Q: The target is a DUF3024 domain-containing protein from Burkholderiales: MMRPTTRLGGHDLRDGVRGPHDAWPDDGPVADFTQHRIERALRDRVRYRYVRPRVEREPDGYRIESPCCSRNVDPDGGVIDIARLARDESGLWRLHARDHATRRWVEQCASRDLTALLDILCADAARVFWP

The starting binder is a nanobody, numbered sequentially: EVQLLESGGGEVQPGGSLRLSCAASGSFFVLWDMSWYRQAPGKQREWVSTITYKGEPKYAESVKGRFTISRDNAKNTLYLQMSSLRAEDTAVYYCARAIIDDDSPGGEPDYWGQGTLVTVKP

Predicted complex (target, then binder):
């Protein structure tokens, strides 16, 4: 059976190295596979497809922000907070929505499966995250 | 601030039916996976049924075909319709909110109700 292909991180990526030594120099920054996974998942969002959301690293997780598509949420037309994903010591992810009126994060649901939370965020069936 | 309150327990004869309700308070019940558990006297609490936020039901083998879980998101209410009740179904029944977990039917509950007693008379 061939090695399984996974869309999650955790498998070795190998490239051939040409030249007199086997080392692959890596002068770039350390990759954040979780940040890239979130960024890739956001491509499947149902709404806000005319703007580019951004994923910002935080000490315990990630914050998603976007140029605003709603005049009622930010009359100045700036960047707004959309969602926050925070991971605790036990490995549990918590997904928060932004209450724009109070400027507070409000936890909506939790899972050990980050993909499940990203699906909820992107579908946003209850119109909780993308105003 | 999640609060869960069960009701509808009582005494029934074998073969009878009961409908349990769980009233939930808190924001966005529609995003929650919800479960029923039960605990018979002297036994460990055991998983009975889960309904996912998408409305997909799952059941423990011991209740499959006899119990039906449902939810009414407009009323923030979880239900358990119990039919063909047996003496072994006698327990305190608990409503719980579960973390979302596609691989585990019961999930890991993070909020619990106070319980409602169901007694199936011998």
């Amino acid at each position: 059976m061939m090695r399984p292909t996974t869309r999650l991180g955790g498998h070795d990526l190998r490239d051939g190295v040409r030249g007199p030594h086997d080392a692959w120099p890596d002068d770039g920054p350390v990759a954040d596979f979780t940040q890239h996974r979130i960024e890739r998942a956001l491509r499947d969002r149902v709404r806000y497809r005319y703007v580019r959301p951004r994923v910002e690293r935080e000490p315990d997780g990630y914050r998603i922000e976007s140029p605003c598509c709603s005049r009622n949420v930010d009359p100045d037309g700036g960047v707004i907070d959309i969602a926050r994903l925070a991971r605790d010591e036990s490995g549990l992810w918590r997904l928060h929505a932004r209450d724009h009126a109070t400027r507070r994060w409000v936890e909506q649901c939790a899972s050990r499966d980050l993909t499940a939370l990203l699906d909820i965020l992107c579908a946003d069936a209850a119109r909780v995250f993308w105003p | 601030e999640v609060q869960l309150l069960e009701s509808g327990g009582g005494e029934v004869q074998p073969g009878g039916s009961l409908r349990l309700s769980c009233a939930a308070s808190g924001s966005f019940f529609v995003l929650w996976d919800m479960s029923w558990y039960r605990q018979a006297p002297g036994k460990q609490r055991e998983w009975v049924s889960t309904i996912t936020y998408k409305g997909e039901p799952k059941y423990a083998e011991s209740v499959k075909g006899r119990f039906t879980i449902s939810r009414d998101n407009a009323k923030n209410t979880l239900y358990l319709q119990m039919s063909s009740l047996r003496a072994e179904d006698t327990a305190v029944y608990y409503c719980a909110r579960a973390i979302i977990d596609d691989d585990s039917p019961g999930g890991e509950p993070d909020y619990w109700g106070q319980g409602t007693l169901v007694t199936v008379k011998p």

A: All structures and binding effects here are computed, not measured, and may be mistaken.

Q: What does Val30Leu do in the binder's CDR1, where valine grazes target Ala126?

A: Predicted affinity is much higher, making this candidate the incumbent. Leucine only brushes target Ala126 and Val128, but binder Leu31 gains packing on target Cys109 and Ile120, and binder Trp32 on target Glu107. The replacement probably helps seat the loop.

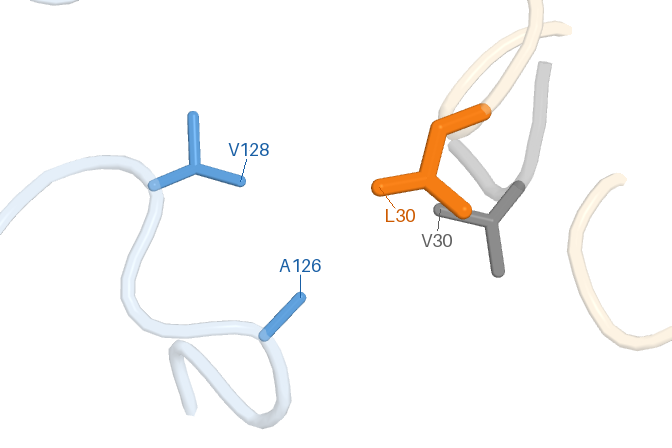
Val30Leu beside target Ala126 and Val128, with the old side chain gray, the new orange and target residues blue. These views use one predicted model apiece and draw its polar contacts as dashes; the discussion ignores those that don't recur across predictions.

Q: And Glu108Trp in CDR3? The glutamate forms a salt bridge with target Arg112.

A: It is predicted to be very harmful. No reliable pose emerges; lost charge pairing and added bulk could both contribute.

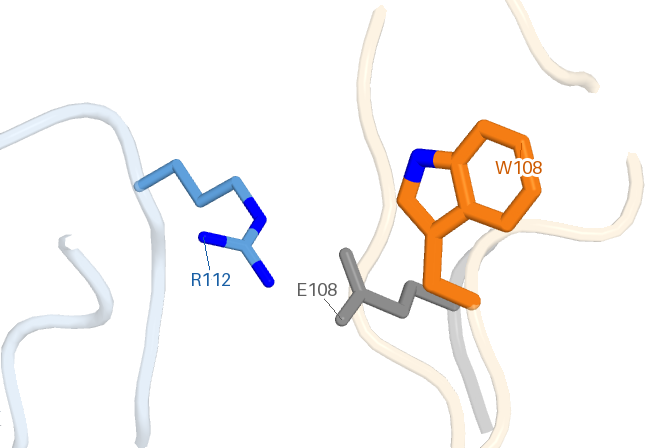
Glu108Trp overlaid on the earlier pose, near target Arg112.

Q: Binder Arg97 sits near the like-charged target Arg94. How does Arg97Tyr fare?

A: Predicted affinity is far lower, with no dependable docking. Removing a repulsion ought to help, so the contacts leave this unexplained.

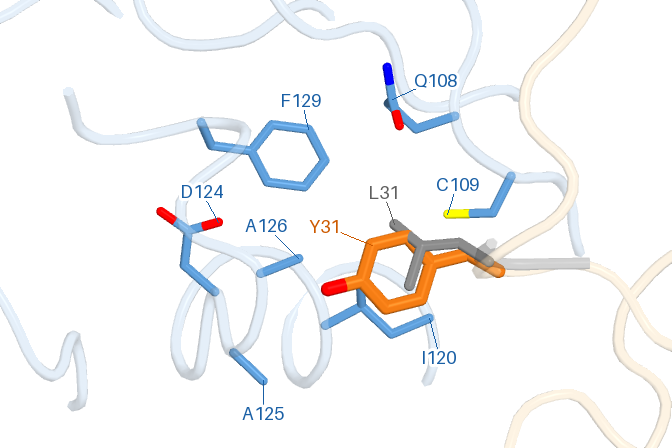
Arg97Tyr overlaid on the earlier pose, near target Glu107, Cys109 and Ala110.

Q: What about Leu31Tyr/Asp102Asn/Gly106Thr? The leucine lies against target Gln108, Cys109, Ile120 and Phe129; the other two, in CDR3, lack steady contacts.

A: The combination is predicted to be neutral, so the incumbent stays. Tyrosine keeps those partners except Phe129, while asparagine and threonine engage nothing consistently.

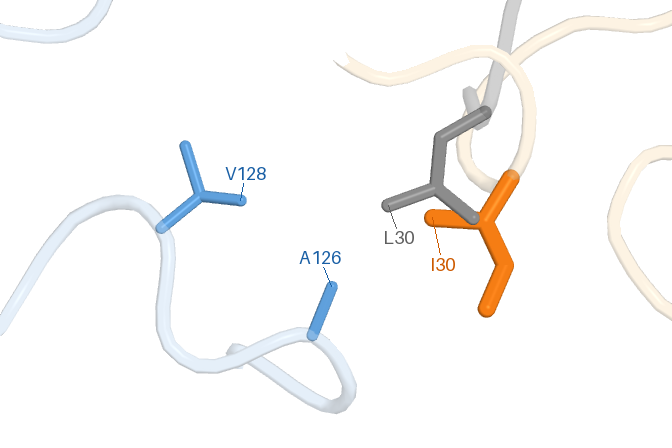
Leu31Tyr among target Gln108, Cys109, Ile120 and Phe129.

Q: Binder Leu30 lightly touches target Ala126 and Val128. What happens with Leu30Ile?

A: It is predicted to be strongly deleterious. Isoleucine grazes only Ala126. Binder Arg97 gains a salt bridge to target Glu107, but binder Leu31 and Trp32 lose some packing on the target's Glu107–Cys109 strand. Like valine, isoleucine branches next to the backbone, which may unsettle the loop.

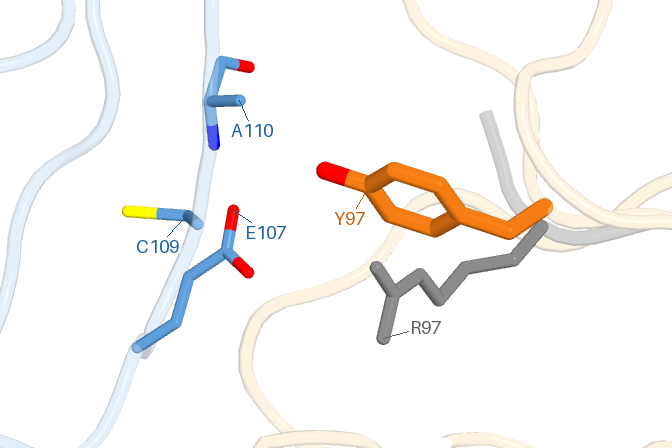
Leu30Ile beside target Ala126 and Val128.

Q: And Ile99Met/Ile100Met/Asp110Tyr in CDR3? Ile99 contacts target Leu92, Ala110 and Ser111. Ile100 rests on target Cys109, its backbone hydrogen-bonding to Ala110 and Ser111. Asp110 pairs with target Arg94, near Glu107.

A: Predicted affinity is much lower, and the binder's placement is uncertain. Flexible methionines may fit the strand poorly, and tyrosine cannot form the salt bridge, but these effects are not separated.

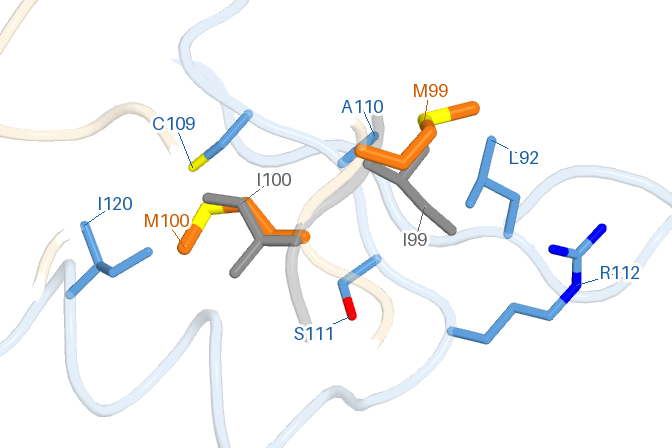
Ile99Met/Ile100Met near target Leu92, Cys109, Ala110 and Ser111.

Q: How about Leu31Tyr/Trp32Ile/Ile100Val? All three original residues touch target Cys109, and the tryptophan spans target Glu107 to Ala110, hydrogen-bonding to Gln108's backbone.

A: This candidate is predicted to be very harmful and yields no trustworthy complex. Losing the broad indole ring is one plausible cause.

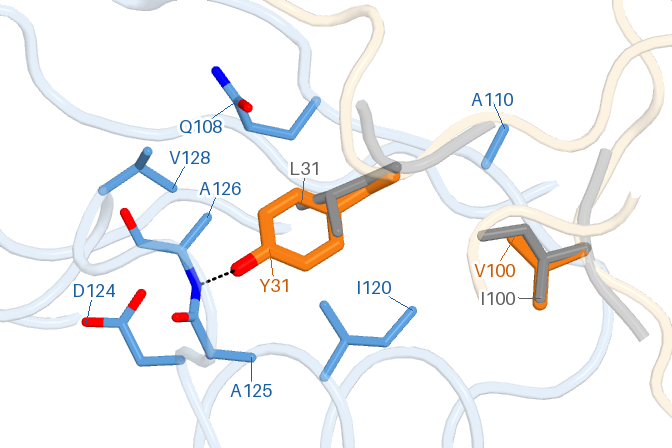
Leu31Tyr/Ile100Val near target Gln108, Ala110 and Ile120.

Q: What of Tyr53Arg/Ile99Leu/Ile100Leu? The CDR2 tyrosine leans on target Ile120, in a helix, while the isoleucines line the target's Cys109–Ser111 strand.

A: Predicted affinity is far lower, with no settled pose. Charge beside a hydrophobic residue, or reshaped CDR3 side chains, could be responsible.

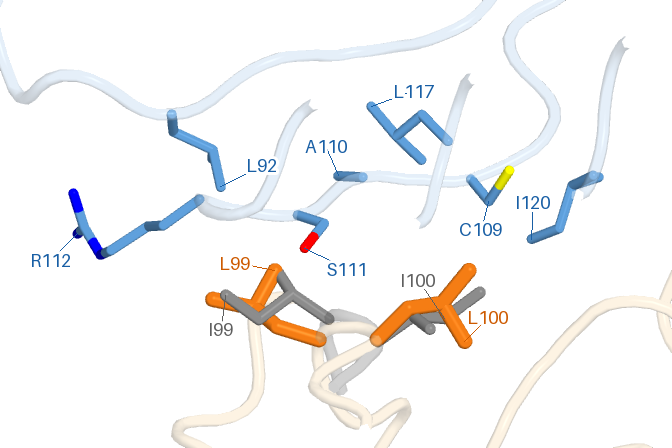
Ile99Leu/Ile100Leu near target Leu92, Cys109, Ala110 and Ser111.

Q: And Leu31Asn/Tyr53Phe/Ile100Thr, whose original residues together cover target Cys109 and Ile120?

A: These replacements are predicted to be highly deleterious. Phenylalanine still meets Ile120, but asparagine keeps only Cys109 and threonine has no lasting contact. The small polar side chains probably suit this hydrophobic patch poorly.

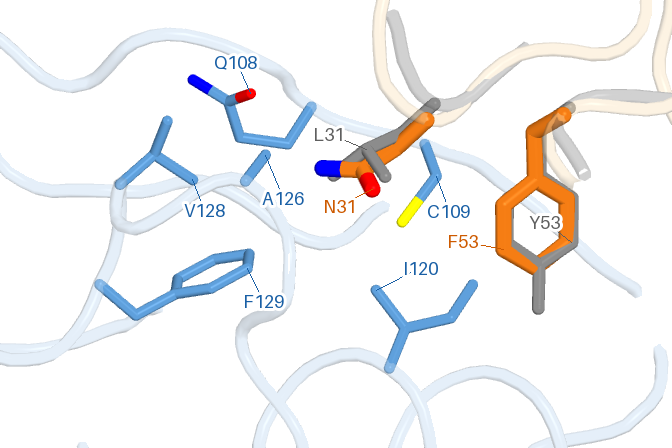
Leu31Asn/Tyr53Phe near target Gln108, Cys109 and Ile120.

Q: What does Trp32Tyr/Tyr53Gly/Glu108Asp do? The original residues contact the target's Glu107–Ala110 strand, Ile120 and Arg112, respectively.

A: It sharply lowers predicted affinity. The new tyrosine still covers the strand and hydrogen-bonds to target Glu107 and Gln108, but the other two positions disengage. Glycine has no side chain to pack, and aspartate may be too short for the salt bridge.

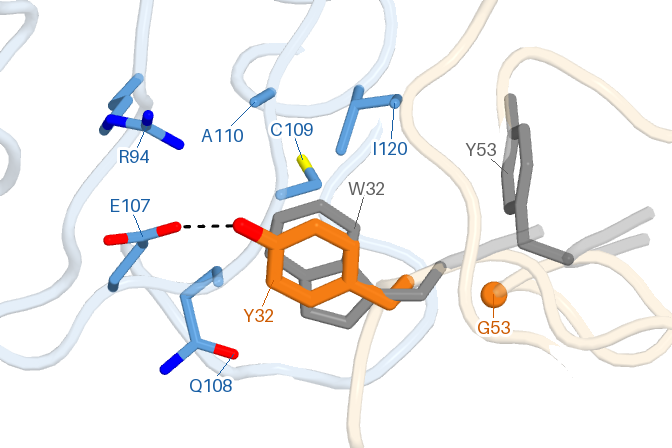
Trp32Tyr/Tyr53Gly near target Glu107, Gln108 and Ile120.

Q: How does Ile99Leu/Glu108Met/Asp110Glu compare? The isoleucine touches target Leu92, Ala110 and Ser111; the acids pair with target Arg112 and Arg94.

A: It is predicted to be very harmful. The Arg94 bridge survives, but leucine loses Ser111 and methionine finds no stable partner. The missing Arg112 bridge is a likely contributor, as with the other replacements of binder Glu108.

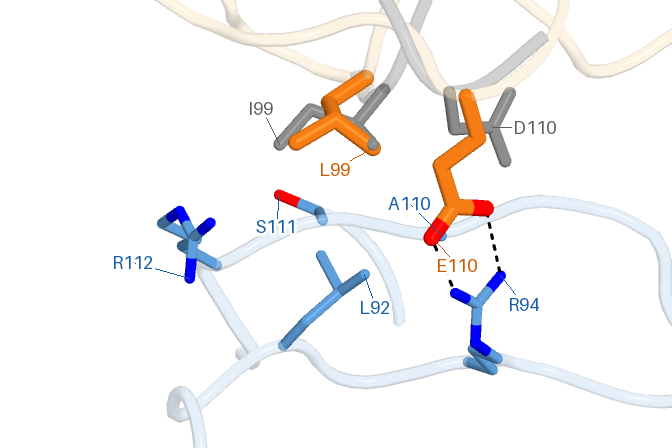
Ile99Leu/Asp110Glu near target Leu92, Arg94 and Ser111.

Q: What about Tyr53Glu, where the ring rests on target Ile120?

A: Predicted affinity is much lower, and no clear binding arrangement emerges. A carboxylate is probably a poor substitute for a ring against this nonpolar surface.

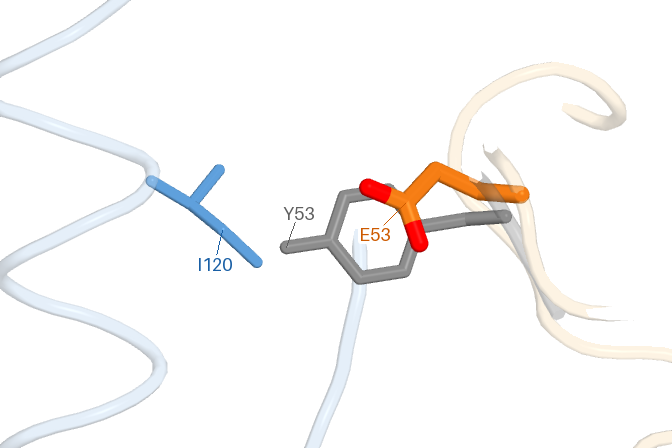
Tyr53Glu overlaid on the earlier pose, beside target Ile120.

Q: And Trp32Phe? The tryptophan covers target Glu107 to Ala110 and hydrogen-bonds to that strand's backbone.

A: The replacement is predicted to be strongly deleterious. Phenylalanine retains Glu107 to Cys109 but loses Ala110 and the hydrogen bond, suggesting that the indole's reach and NH group matter beyond aromaticity.

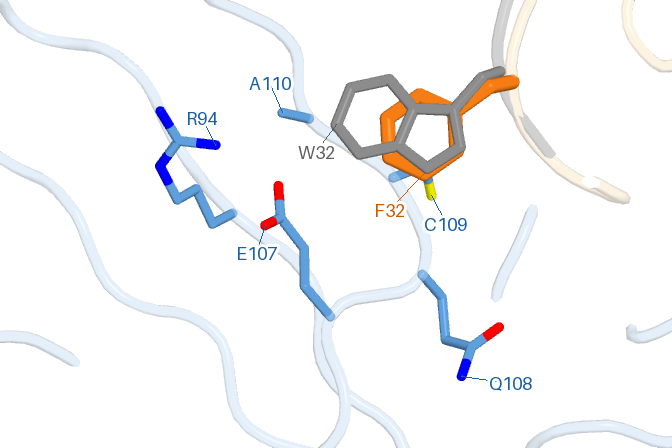
Trp32Phe against target Glu107, Gln108, Cys109 and Ala110.

Q: What does Leu31Tyr do alone? The leucine contacts target Gln108, Cys109, Ile120 and Phe129.

A: It is predicted to be beneficial and joins the incumbent. Tyrosine keeps all but Phe129, and binder Arg97 pairs with target Glu107. That bridge also appears in poorer candidates, so the contacts do not fully explain the gain. The ring may fit better, a benefit that Asp102Asn/Gly106Thr apparently offsets in the earlier combination.

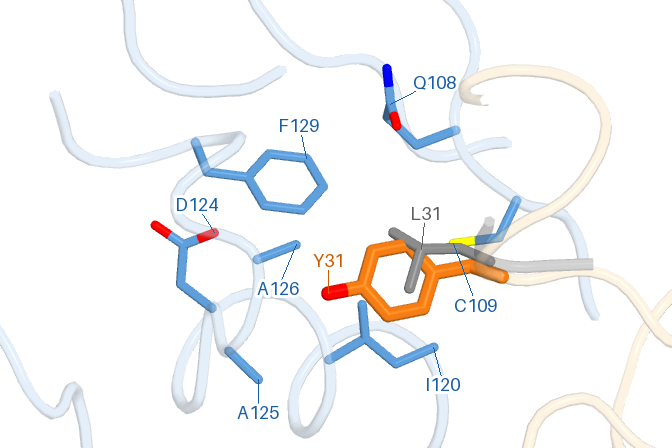
Leu31Tyr among target Gln108, Cys109, Ile120 and Phe129.

Q: How about Phe28Pro/Ile99Thr/Asp102Asn? In the incumbent, the CDR1 phenylalanine and the aspartate lack steady contacts, while the isoleucine meets target Leu92, Ala110 and Ser111.

A: Predicted affinity is higher, and all three are carried forward. Proline nestles against target Val106 and Gln108, threonine keeps Leu92 and Ala110, and asparagine skims target Ala116. Binder Tyr31 also gains target Val128. Proline may stiffen CDR1 favorably, though no single replacement can take the credit.

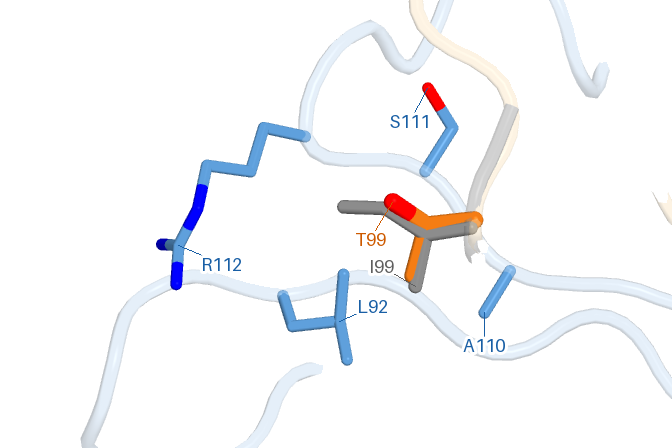
Ile99Thr near target Leu92, Ala110, Ser111 and Arg112.

Q: Which candidate ranks best overall?

A: Phe28Pro/Val30Leu/Leu31Tyr/Ile99Thr/Asp102Asn, with predicted affinity far above the start and a confidently modelled interface: EVQLLESGGGEVQPGGSLRLSCAASGSPFLYWDMSWYRQAPGKQREWVSTITYKGEPKYAESVKGRFTISRDNAKNTLYLQMSSLRAEDTAVYYCARATIDNDSPGGEPDYWGQGTLVTVKP

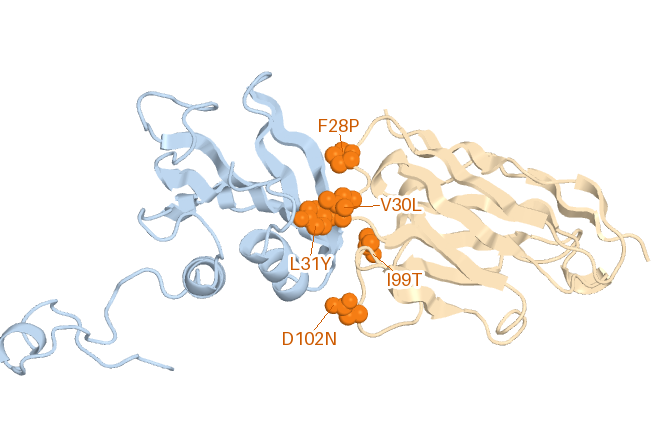
The final complex, with the target pale blue, the binder pale orange and side chains differing from the start as orange spheres.

Q: What does this target want from a binder?

A: The predictions favor nonpolar and aromatic coverage of its Glu107–Ser111 strand and nearby Ile120. Binder Trp32 and Ile100 pack along the strand and hydrogen-bond to it, while binder Tyr31 and Tyr53 cover Ile120. Two binder acids, Glu108 and Asp110, pair with target Arg112 and Arg94. In the binder's CDR1, Leu30 seems to position its neighbors, and Pro28 is favored in combination with Thr99 and Asn102 in CDR3.

On the binder, the predictions argue against beta-branching at 30, a smaller ring at 32, charge at 53, tyrosine at 97 and losing glutamate at 108. Keeping Ile100 also looks prudent, although that evidence comes only from combined replacements.